Mutations in a minibinder designed against an F420-dependent oxidoreductase

The target was a bacterial TIGR03668 family PPOX class F420-dependent oxidoreductase.

Target sequence: MDRPEALRRLSEARVGRLASADAGGIPHVVPFVFAVDGETVYWAVDQKPKRSRELKRLSNIRENPNVELVVDHYEEDWDRVWWIRAGGPARILEDGEESERAGRLLQEKYRQYRADPPGGPVVAIEIARLSWWQAAG

Starting sequence of the 75-residue minibinder: GLEDMSKEELVEAMFEMAEELGSPEARDLALMLAAVDEDDEDDNEQVVEVFQALFGDEFEAYMAEHGDDHHHHHH

Modelled complex:
Amino acid sequence: MDRPEALRRLSEARVGRLASADAGGIPHVVPFVFAVDGETVYWAVDQKPKRSRELKRLSNIRENPNVELVVDHYEEDWDRVWWIRAGGPARILEDGEESERAGRLLQEKYRQYRADPPGGPVVAIEIARLSWWQAAG
Amino acid sequence: GLEDMSKEELVEAMFEMAEELGSPEARDLALMLAAVDEDDEDDNEQVVEVFQALFGDEFEAYMAEHGDDHHHHHH
């Protein structure tokens, strides 16, 4: 696998794991869905109006913008397994052209977002680091 | 919809749907939701949000077939 193929597999993956950490380095990892445009990963927050506290992912990013994500393929035939890891700084987008474009990308990729768009901000992750592994096959 | 279900009911429906679809990803999300502490609102909501983004249409179809009897009103 080379960099173009890794970016393609990252872009096609439908679920990943997002890692963030607070200023003290306490990690948080959750599943997430996302869209890729060039070297930027976008995901959206569904922040409900009645929520009184900011989601941990957002508060972590405000304290420490460095995030990491992984997508992988696992099966019992270990000759067919692979993973892709991307990392870099995250930016929280409250509004604007980039936020609107990211929203359209997410709606194109996930039908549920067309019916029920997320109500919160978009997060943009710059891919400053990309690494991958695949079995020899 | 999902807001009307207890966590236990939702997890059960997610497992049943995942089995019908043959989807390891749906099953994995059901397992994750079952394992998240009930008091961890952030992680519960995130797992449900991801499930909706990936399987929302399939879940609605599943619930209409198994949880709603108006399929039986056309005779």
């Amino acid at each position: 696998m080379d960099r173009p193929e890794a970016l393609r597999r990252l872009s096609e993956a439908r679920v990943g794991r997002l890692a963030s950490a607070d200023a003290g380095g306490i990690p948080h990892v959750v599943p997430f869905v996302f869209a890729v445009d060039g070297e930027t990963v976008y995901w959206a927050v569904d922040q409900k109006p009645k929520r009184s506290r900011e989601l941990k992912r957002l508060s972590n990013i405000r304290e420490n913008p460095n995030v990491e994500l992984v997508v992988d393929h696992y099966e019992e035939d270990w000759d067919r397994v692979w993973w892709i890891r991307a990392g870099g700084p995250a930016r929280i987008l409250e509004d604007g052209e980039e936020s609107e474009r990211a929203g359209r990308l997410l709606q194109e990729k996930y039908r549920q977002y067309r019916a029920d768009p997320p109500g919160g901000p978009v997060v943009a992750i710059e891919i400053a680091r990309l690494s991958w592994w695949q079995a020899a096959g | 919809g999902l807001e009307d279900m207890s966590k236990e009911e939702l997890v059960e429906a997610m497992f049943e749907m995942a089995e019908e679809l043959g989807s390891p990803e749906a099953r994995d999300l059901a397992l994750m939701l079952a394992a998240v502490d009930e008091d961890d609102e952030d992680d519960n909501e995130q797992v449900v949000e991801v499930f909706q983004a990936l399987f929302g249409d399939e879940f609605e179809a599943y619930m209409a077939e198994h949880g709603d009897d108006h399929h039986h009103h056309h005779h």

All structures and binding outcomes described here were predicted computationally, and none was measured.

Trial 1. With D to N at position 42, predicted binding went down relative to the starting design. In the binder's third helix, D42 had formed a salt bridge with target R51 and a hydrogen bond to the backbone of target K56. N42 kept the contact with target L55 and bonded to the backbone of target E54, but a neutral amide could not preserve the salt bridge. The lost charge probably mattered beside this basic stretch of the target, although contacts elsewhere also shifted. The mutation was discarded.

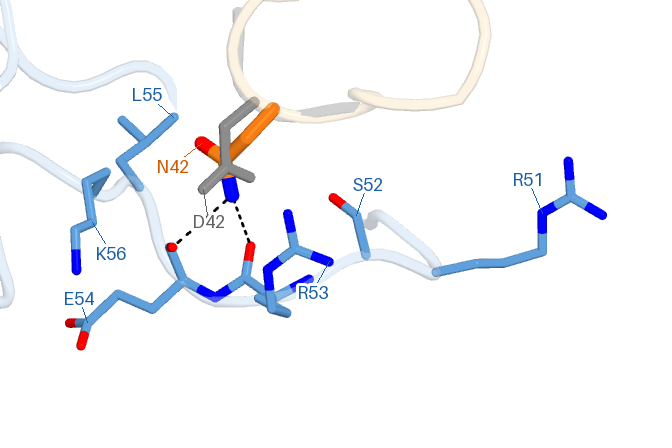
D to N at binder position 42, with the old side chain in gray, the new one in orange and target residues, including R51, E54, L55 and K56, in blue. The close-ups each come from a single predicted structure, whose polar contacts are dashed; some don't hold up in repeat predictions, and the text doesn't count them.

Trial 2. The modelled grip of the variant with L to I at position 29 neither tightened nor loosened appreciably. L29, in the binder's second helix, had rested against target P31, whereas its isomer made no persistent contact. This contact therefore seemed dispensable when the replacement was similar in size and equally hydrophobic. The starting design was retained.

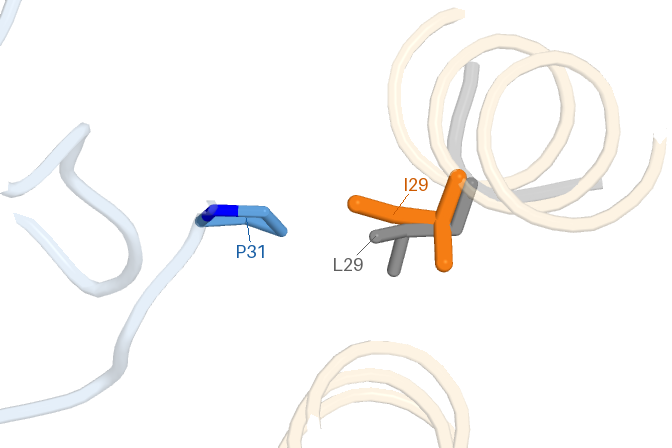
L to I at binder position 29, with target P31.

Trial 3. V to F at position 50 gave a far worse predicted binder. V50, in the binder's third helix, had sat against a hydrophobic patch formed by target P31, F32 and V33. The variant could not be placed reliably on the target, so its contacts were unknown. A likely explanation was that the aromatic ring was too large for the space valine occupied, and valine was kept.

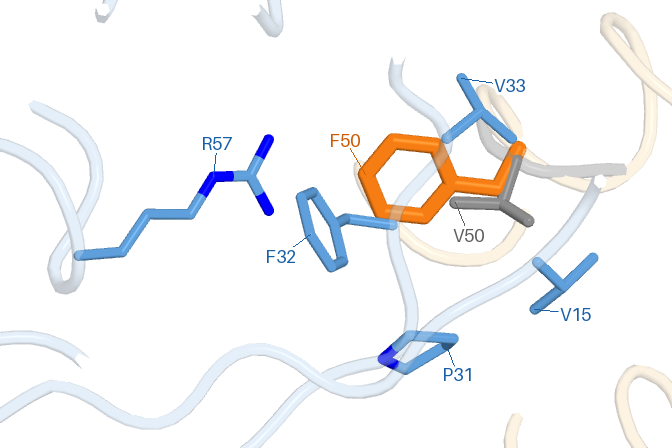
V to F at binder position 50, with target V15, P31, F32, V33 and R57.

Trial 4. For predicted binding to the target, D to E at position 57 was inconsequential. D57, in the binder's fourth helix, had formed a salt bridge with target R111, and glutamate formed the same bridge. The flexible arginine could presumably accommodate an acid one methylene group longer. The mutation was not adopted.

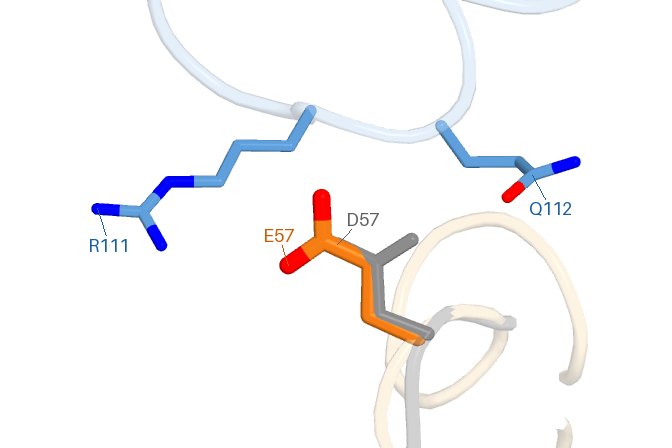
D to E at binder position 57, with target R111 and Q112.

Trial 5. With L to V at position 54, computed affinity for the target was maintained. L54, late in the binder's third helix, had touched target R14, V15 and V33. The shorter valine reached only V15, which binder V50 now also contacted, perhaps offsetting the loss. Leucine stayed in the design.

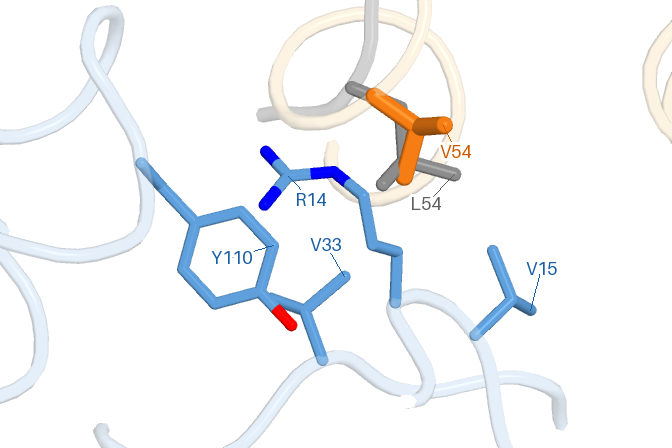
L to V at binder position 54, with target R14, V15, V33 and Y110.

Trial 6. With D to W at position 57, predicted binding stayed about where it was. Tryptophan gave up the salt bridge with target R111 and lay against that residue instead, while the neighbouring binder residue E58 took over the charge pairing. Aromatic rings associate readily with arginine, and the two new interactions may together have replaced the old one. The starting design remained the best design so far.

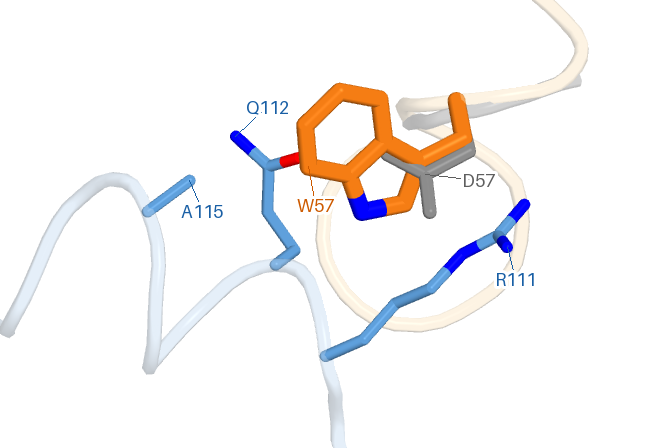
D to W at binder position 57, with target R111, Q112 and A115.

Trial 7. With L to Y at position 29, Q to W at position 46, E to Y at position 49 and D to Q at position 57, the modelled grip loosened greatly. Binder Q46 had lain against target V30 and hydrogen-bonded to target R57 and the backbone of target P31. Binder L29, E49 and D57 had engaged target P31, Y113 and R111, respectively. No dependable bound arrangement emerged for the variant, and it was rejected. Added aromatic bulk and disrupted polar contacts were both plausible causes, but no single mutation could be blamed.

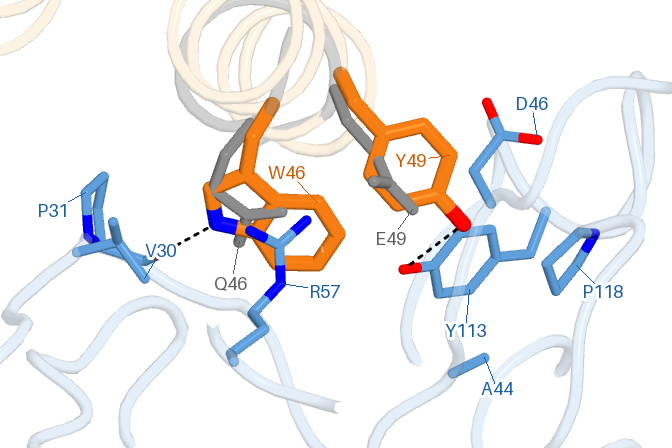
Q to W at binder position 46 and E to Y at position 49, with target residues including V30, P31, D46, R57 and Y113.

Trial 8. V to M at position 47, E to F at position 49, A to V at position 53 and D to E at position 57 together gave a worse predicted binder. Binder V47 had contacted target P31, and binder A53 had contacted target V33 and Y110. The variant's position on the target was too uncertain for new contacts to be assigned. Because the mutation at position 57 had been neutral alone, suspicion fell on one or more of the enlarged side chains in the third helix. The combination was dropped.

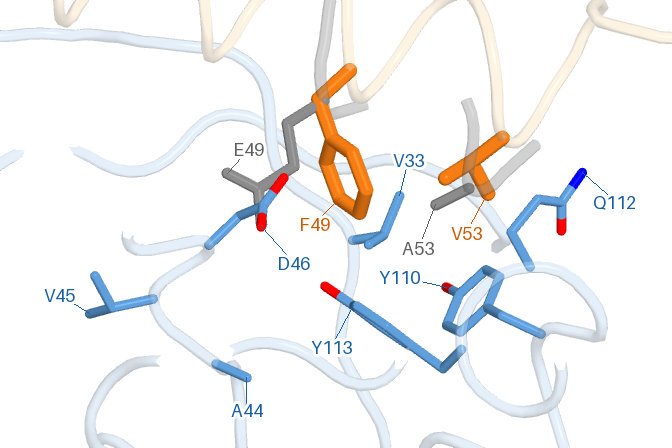
A to V at binder position 53 and E to F at position 49, with target residues including V33, D46, Y110 and Y113.

Trial 9. For predicted binding, A to V at position 53 on its own was beneficial. Valine kept the contacts with target V33 and Y110 and also reached target Y113, suggesting that it filled hydrophobic space that alanine had left open. Elsewhere, binder D42 gained a salt bridge with target R57, and binder E49 lost its hydrogen bond to target Y113. This variant became the best design so far, showing that an unfavorable combination could conceal a useful mutation.

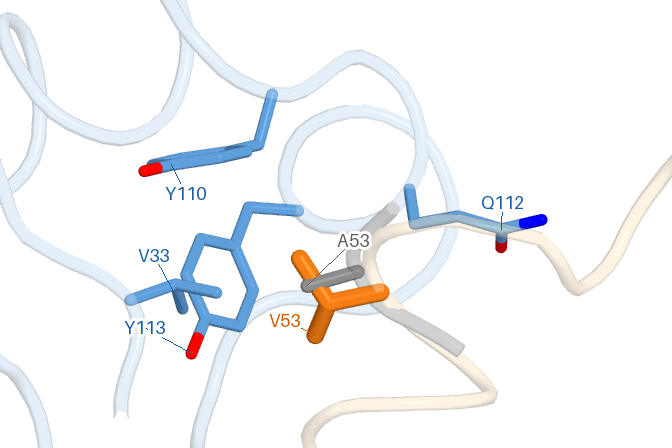
A to V at binder position 53, with target V33, Y110, Q112 and Y113.

Trial 10. With S to P at position 6, computed affinity stayed near that of the best design so far. This residue lay in a loop near the binder's N terminus, and neither serine nor proline made lasting contact with the target. Any stiffening of the loop apparently had little bearing on the interface, and serine was retained.

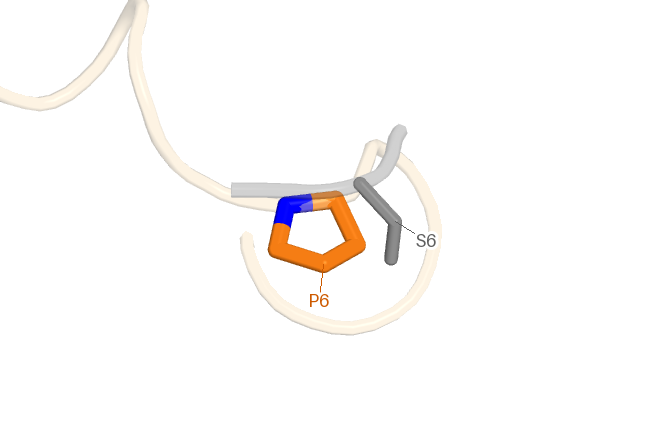
S to P at binder position 6, with no target residue near enough to be shown.

Trial 11. With M to L at position 5, predicted binding held roughly steady. The mutation exchanged one hydrophobic side chain for another in the same binder loop. Neither engaged the target consistently, which probably accounted for the result, and the mutation was not carried forward.

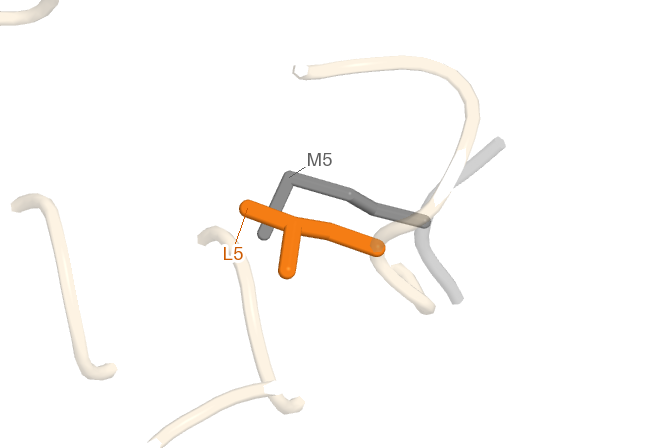
M to L at binder position 5, with no target residue near enough to be shown.

Trial 12. With N to I at position 44, E to D at position 45, E to N at position 49 and Q to Y at position 52, the modelled grip tightened. All four lay in the binder's third helix. The salt bridge from position 45 moved from target R51 to target K50. Binder E49 had placed a negative charge close to target D46, whereas the neutral N49 only grazed target D46 and Q47. Binder Y52 settled against target Q112, which glutamine had scarcely reached, and position 44 had no stable contact before or after. Binder D42 also traded its bonds with target K56 and R57 for a backbone hydrogen bond to target Q47. Reduced repulsion, the new charge pairing and the broader aromatic surface could each have contributed, but their effects were not separated. All four mutations joined V53 in the best design so far.

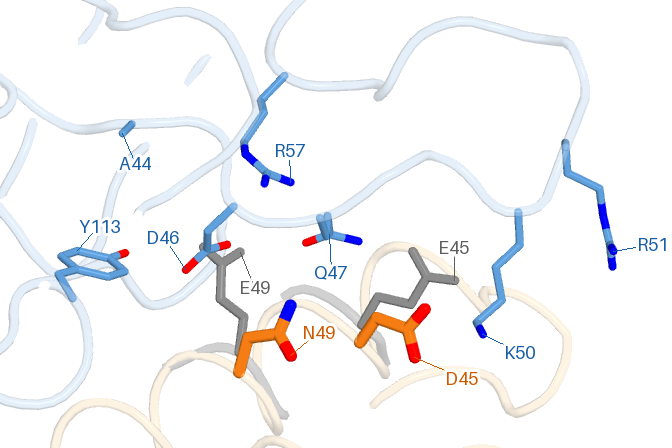
E to N at binder position 49 and E to D at position 45, with target residues including D46, Q47, K50 and R51.

Trial 13. L to W at position 29 gave a much poorer predicted binder. Tryptophan kept the contact with target P31 and extended to target V15. However, binder V50 lost touch with target P31, and binder L54 with target R14 and V33. The large ring seemed to have gained its contact at the expense of the third helix's fit, and it was not kept.

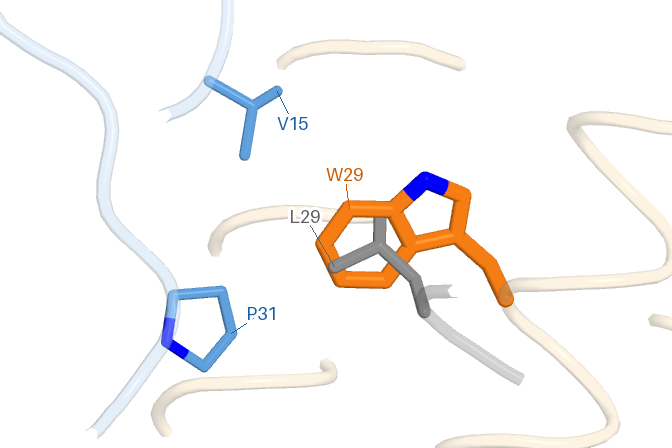
L to W at binder position 29, with target V15 and P31.

Trial 14. For predicted binding, L to F at position 54 was very harmful. Leucine had fitted against target R14, V15 and V33, but the phenylalanine variant yielded no trustworthy model of the complex. Since the smaller valine had been tolerated earlier, the site probably lacked room for a rigid aromatic ring. Leucine was again retained.

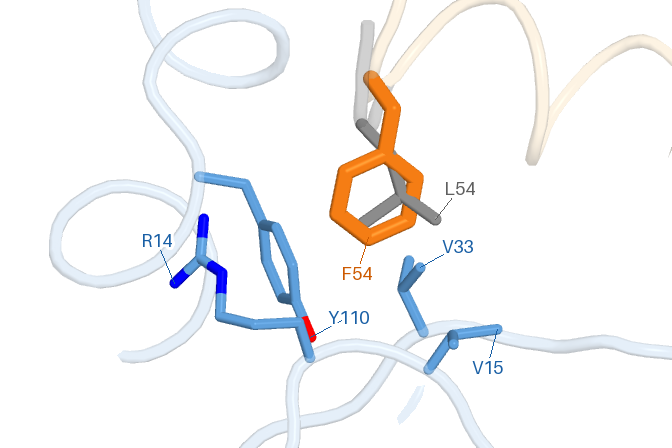
L to F at binder position 54, with target R14, V15, V33 and Y110.

Trial 15. With Q to E at position 46, V to A at position 47, Y to M at position 52 and D to P at position 57, computed affinity decreased sharply. Binder E46 formed a salt bridge with target R57 and touched target L55, but lacked glutamine's contacts with target V30 and the P31 backbone. Binder A47 no longer reached target P31, binder M52 only brushed target Q112, and binder P57 met target R111 without a charge to pair with it. Binder D42 gained salt bridges with target R51 and R53, while binder D45 lost its bridge with target K50. The new charge pairs apparently could not make up for the lost interactions, although each mutation's share was unknown. The variant was discarded.

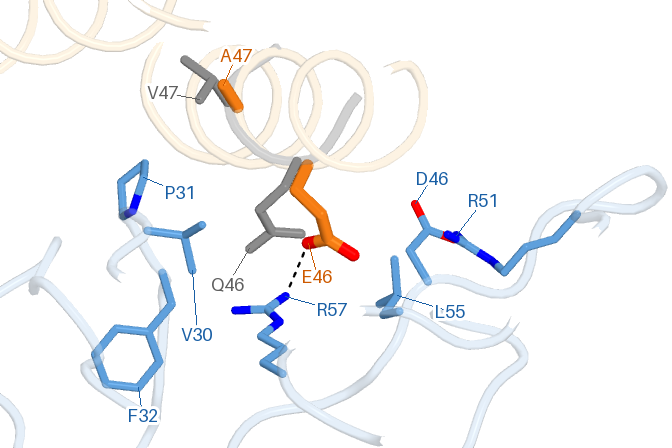
Q to E at binder position 46 and V to A at position 47, with target residues including V30, P31, L55 and R57.

Trial 16. With M to E at position 32, predicted binding went up. M32, in the binder's second helix, had leaned on target P31, whereas glutamate formed a salt bridge with target R17. Binder L29, V47 and V50 still covered the proline, so this position was probably more useful as a partner for the arginine. The mutation was incorporated into the best design so far.

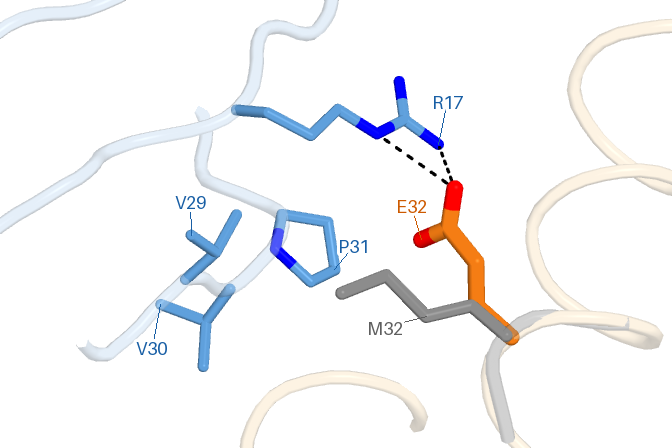
M to E at binder position 32, with target R17, V29, V30 and P31.

Trial 17. The modelled grip of the variant with D to E at position 43 loosened. From the binder's third helix, both acids touched and hydrogen-bonded to target H28, so the direct contacts did not explain the result. Nearby, binder D42 lost its contacts with target Q47 and P49, and binder E41 left target K50, while binder E41 and D45 gained salt bridges with target R51. The longer side chain may have shifted this end of the helix against the target's loop. Aspartate was kept.

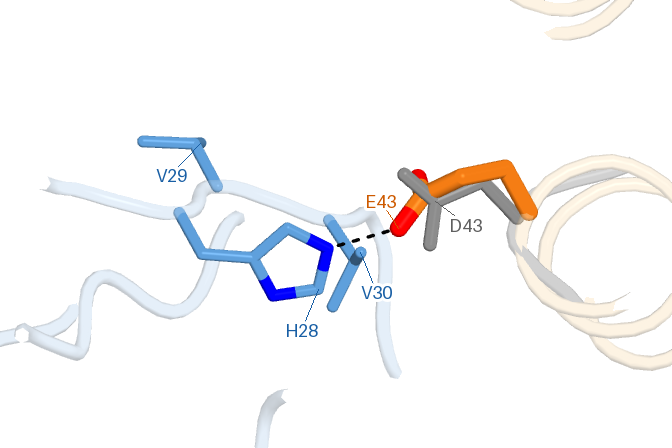
D to E at binder position 43, with target H28, V29 and V30.

Trial 18. L to E at position 29 gave a far weaker predicted binder. Glutamate exchanged the nonpolar contact with target P31 for a salt bridge with target R17, already the partner of binder E32. Binder E41 and D42 also lost contacts with the target's P49 and K50 segment. Isoleucine had lost the proline contact without penalty, so the likelier cause was the added charge, placed beside a hydrophobic patch and near another acid. The mutation was rejected.

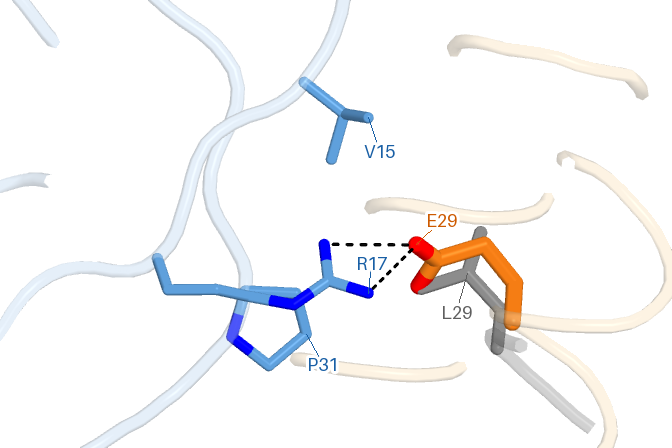
L to E at binder position 29, with target V15, R17 and P31.

The best design overall was that of trial 16, which was predicted to bind far better than the starting design and had a confidently modelled interface. It carried M to E at position 32, N to I at position 44, E to D at position 45, E to N at position 49, Q to Y at position 52 and A to V at position 53.

Final sequence: GLEDMSKEELVEAMFEMAEELGSPEARDLALELAAVDEDDEDDIDQVVNVFYVLFGDEFEAYMAEHGDDHHHHHH

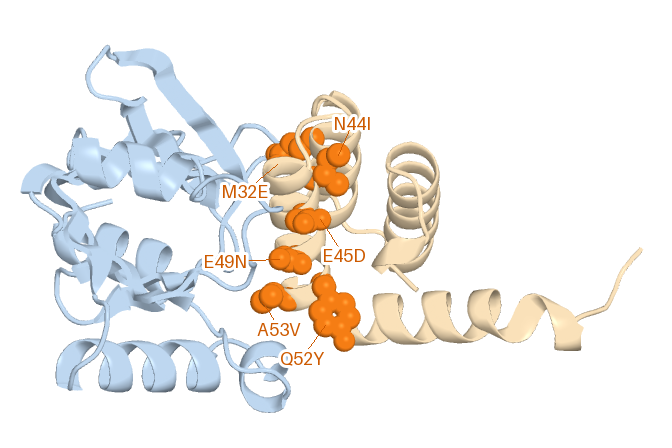
The whole final complex, with the target in pale blue, the binder in pale orange and the side chains that differ from the starting design as orange spheres.

The predictions favored an interface carried mainly by the binder's third helix, with compact aliphatic side chains at its centre. Binder V47 and V50, supported by L29, covered the patch around target P31. Binder V53 suited the site at target V33, Y110 and Y113 better than alanine did, and either leucine or valine served at position 54 beside target V15. Binder Q46 supplied hydrogen bonds to target R57 and the P31 backbone. Both variants that replaced it fared far worse, although it was never mutated alone.

Around this centre, the predictions favored acids at binder position 32 for target R17, at positions 42 and 45 beside the basic loop containing target K50, and at position 43 for target H28, where aspartate outperformed glutamate. The evidence for binder D45, like that for a neutral N49 near target D46 and an aromatic Y52 against target Q112, came only from a combined mutation. Binder position 57 accepted aspartate, glutamate or tryptophan opposite target R111. The changes to avoid, according to the predictions, were bulky aromatic residues at binder positions 29, 50 and 54, an acid at position 29, a longer acid at position 43 and loss of the charge at position 42.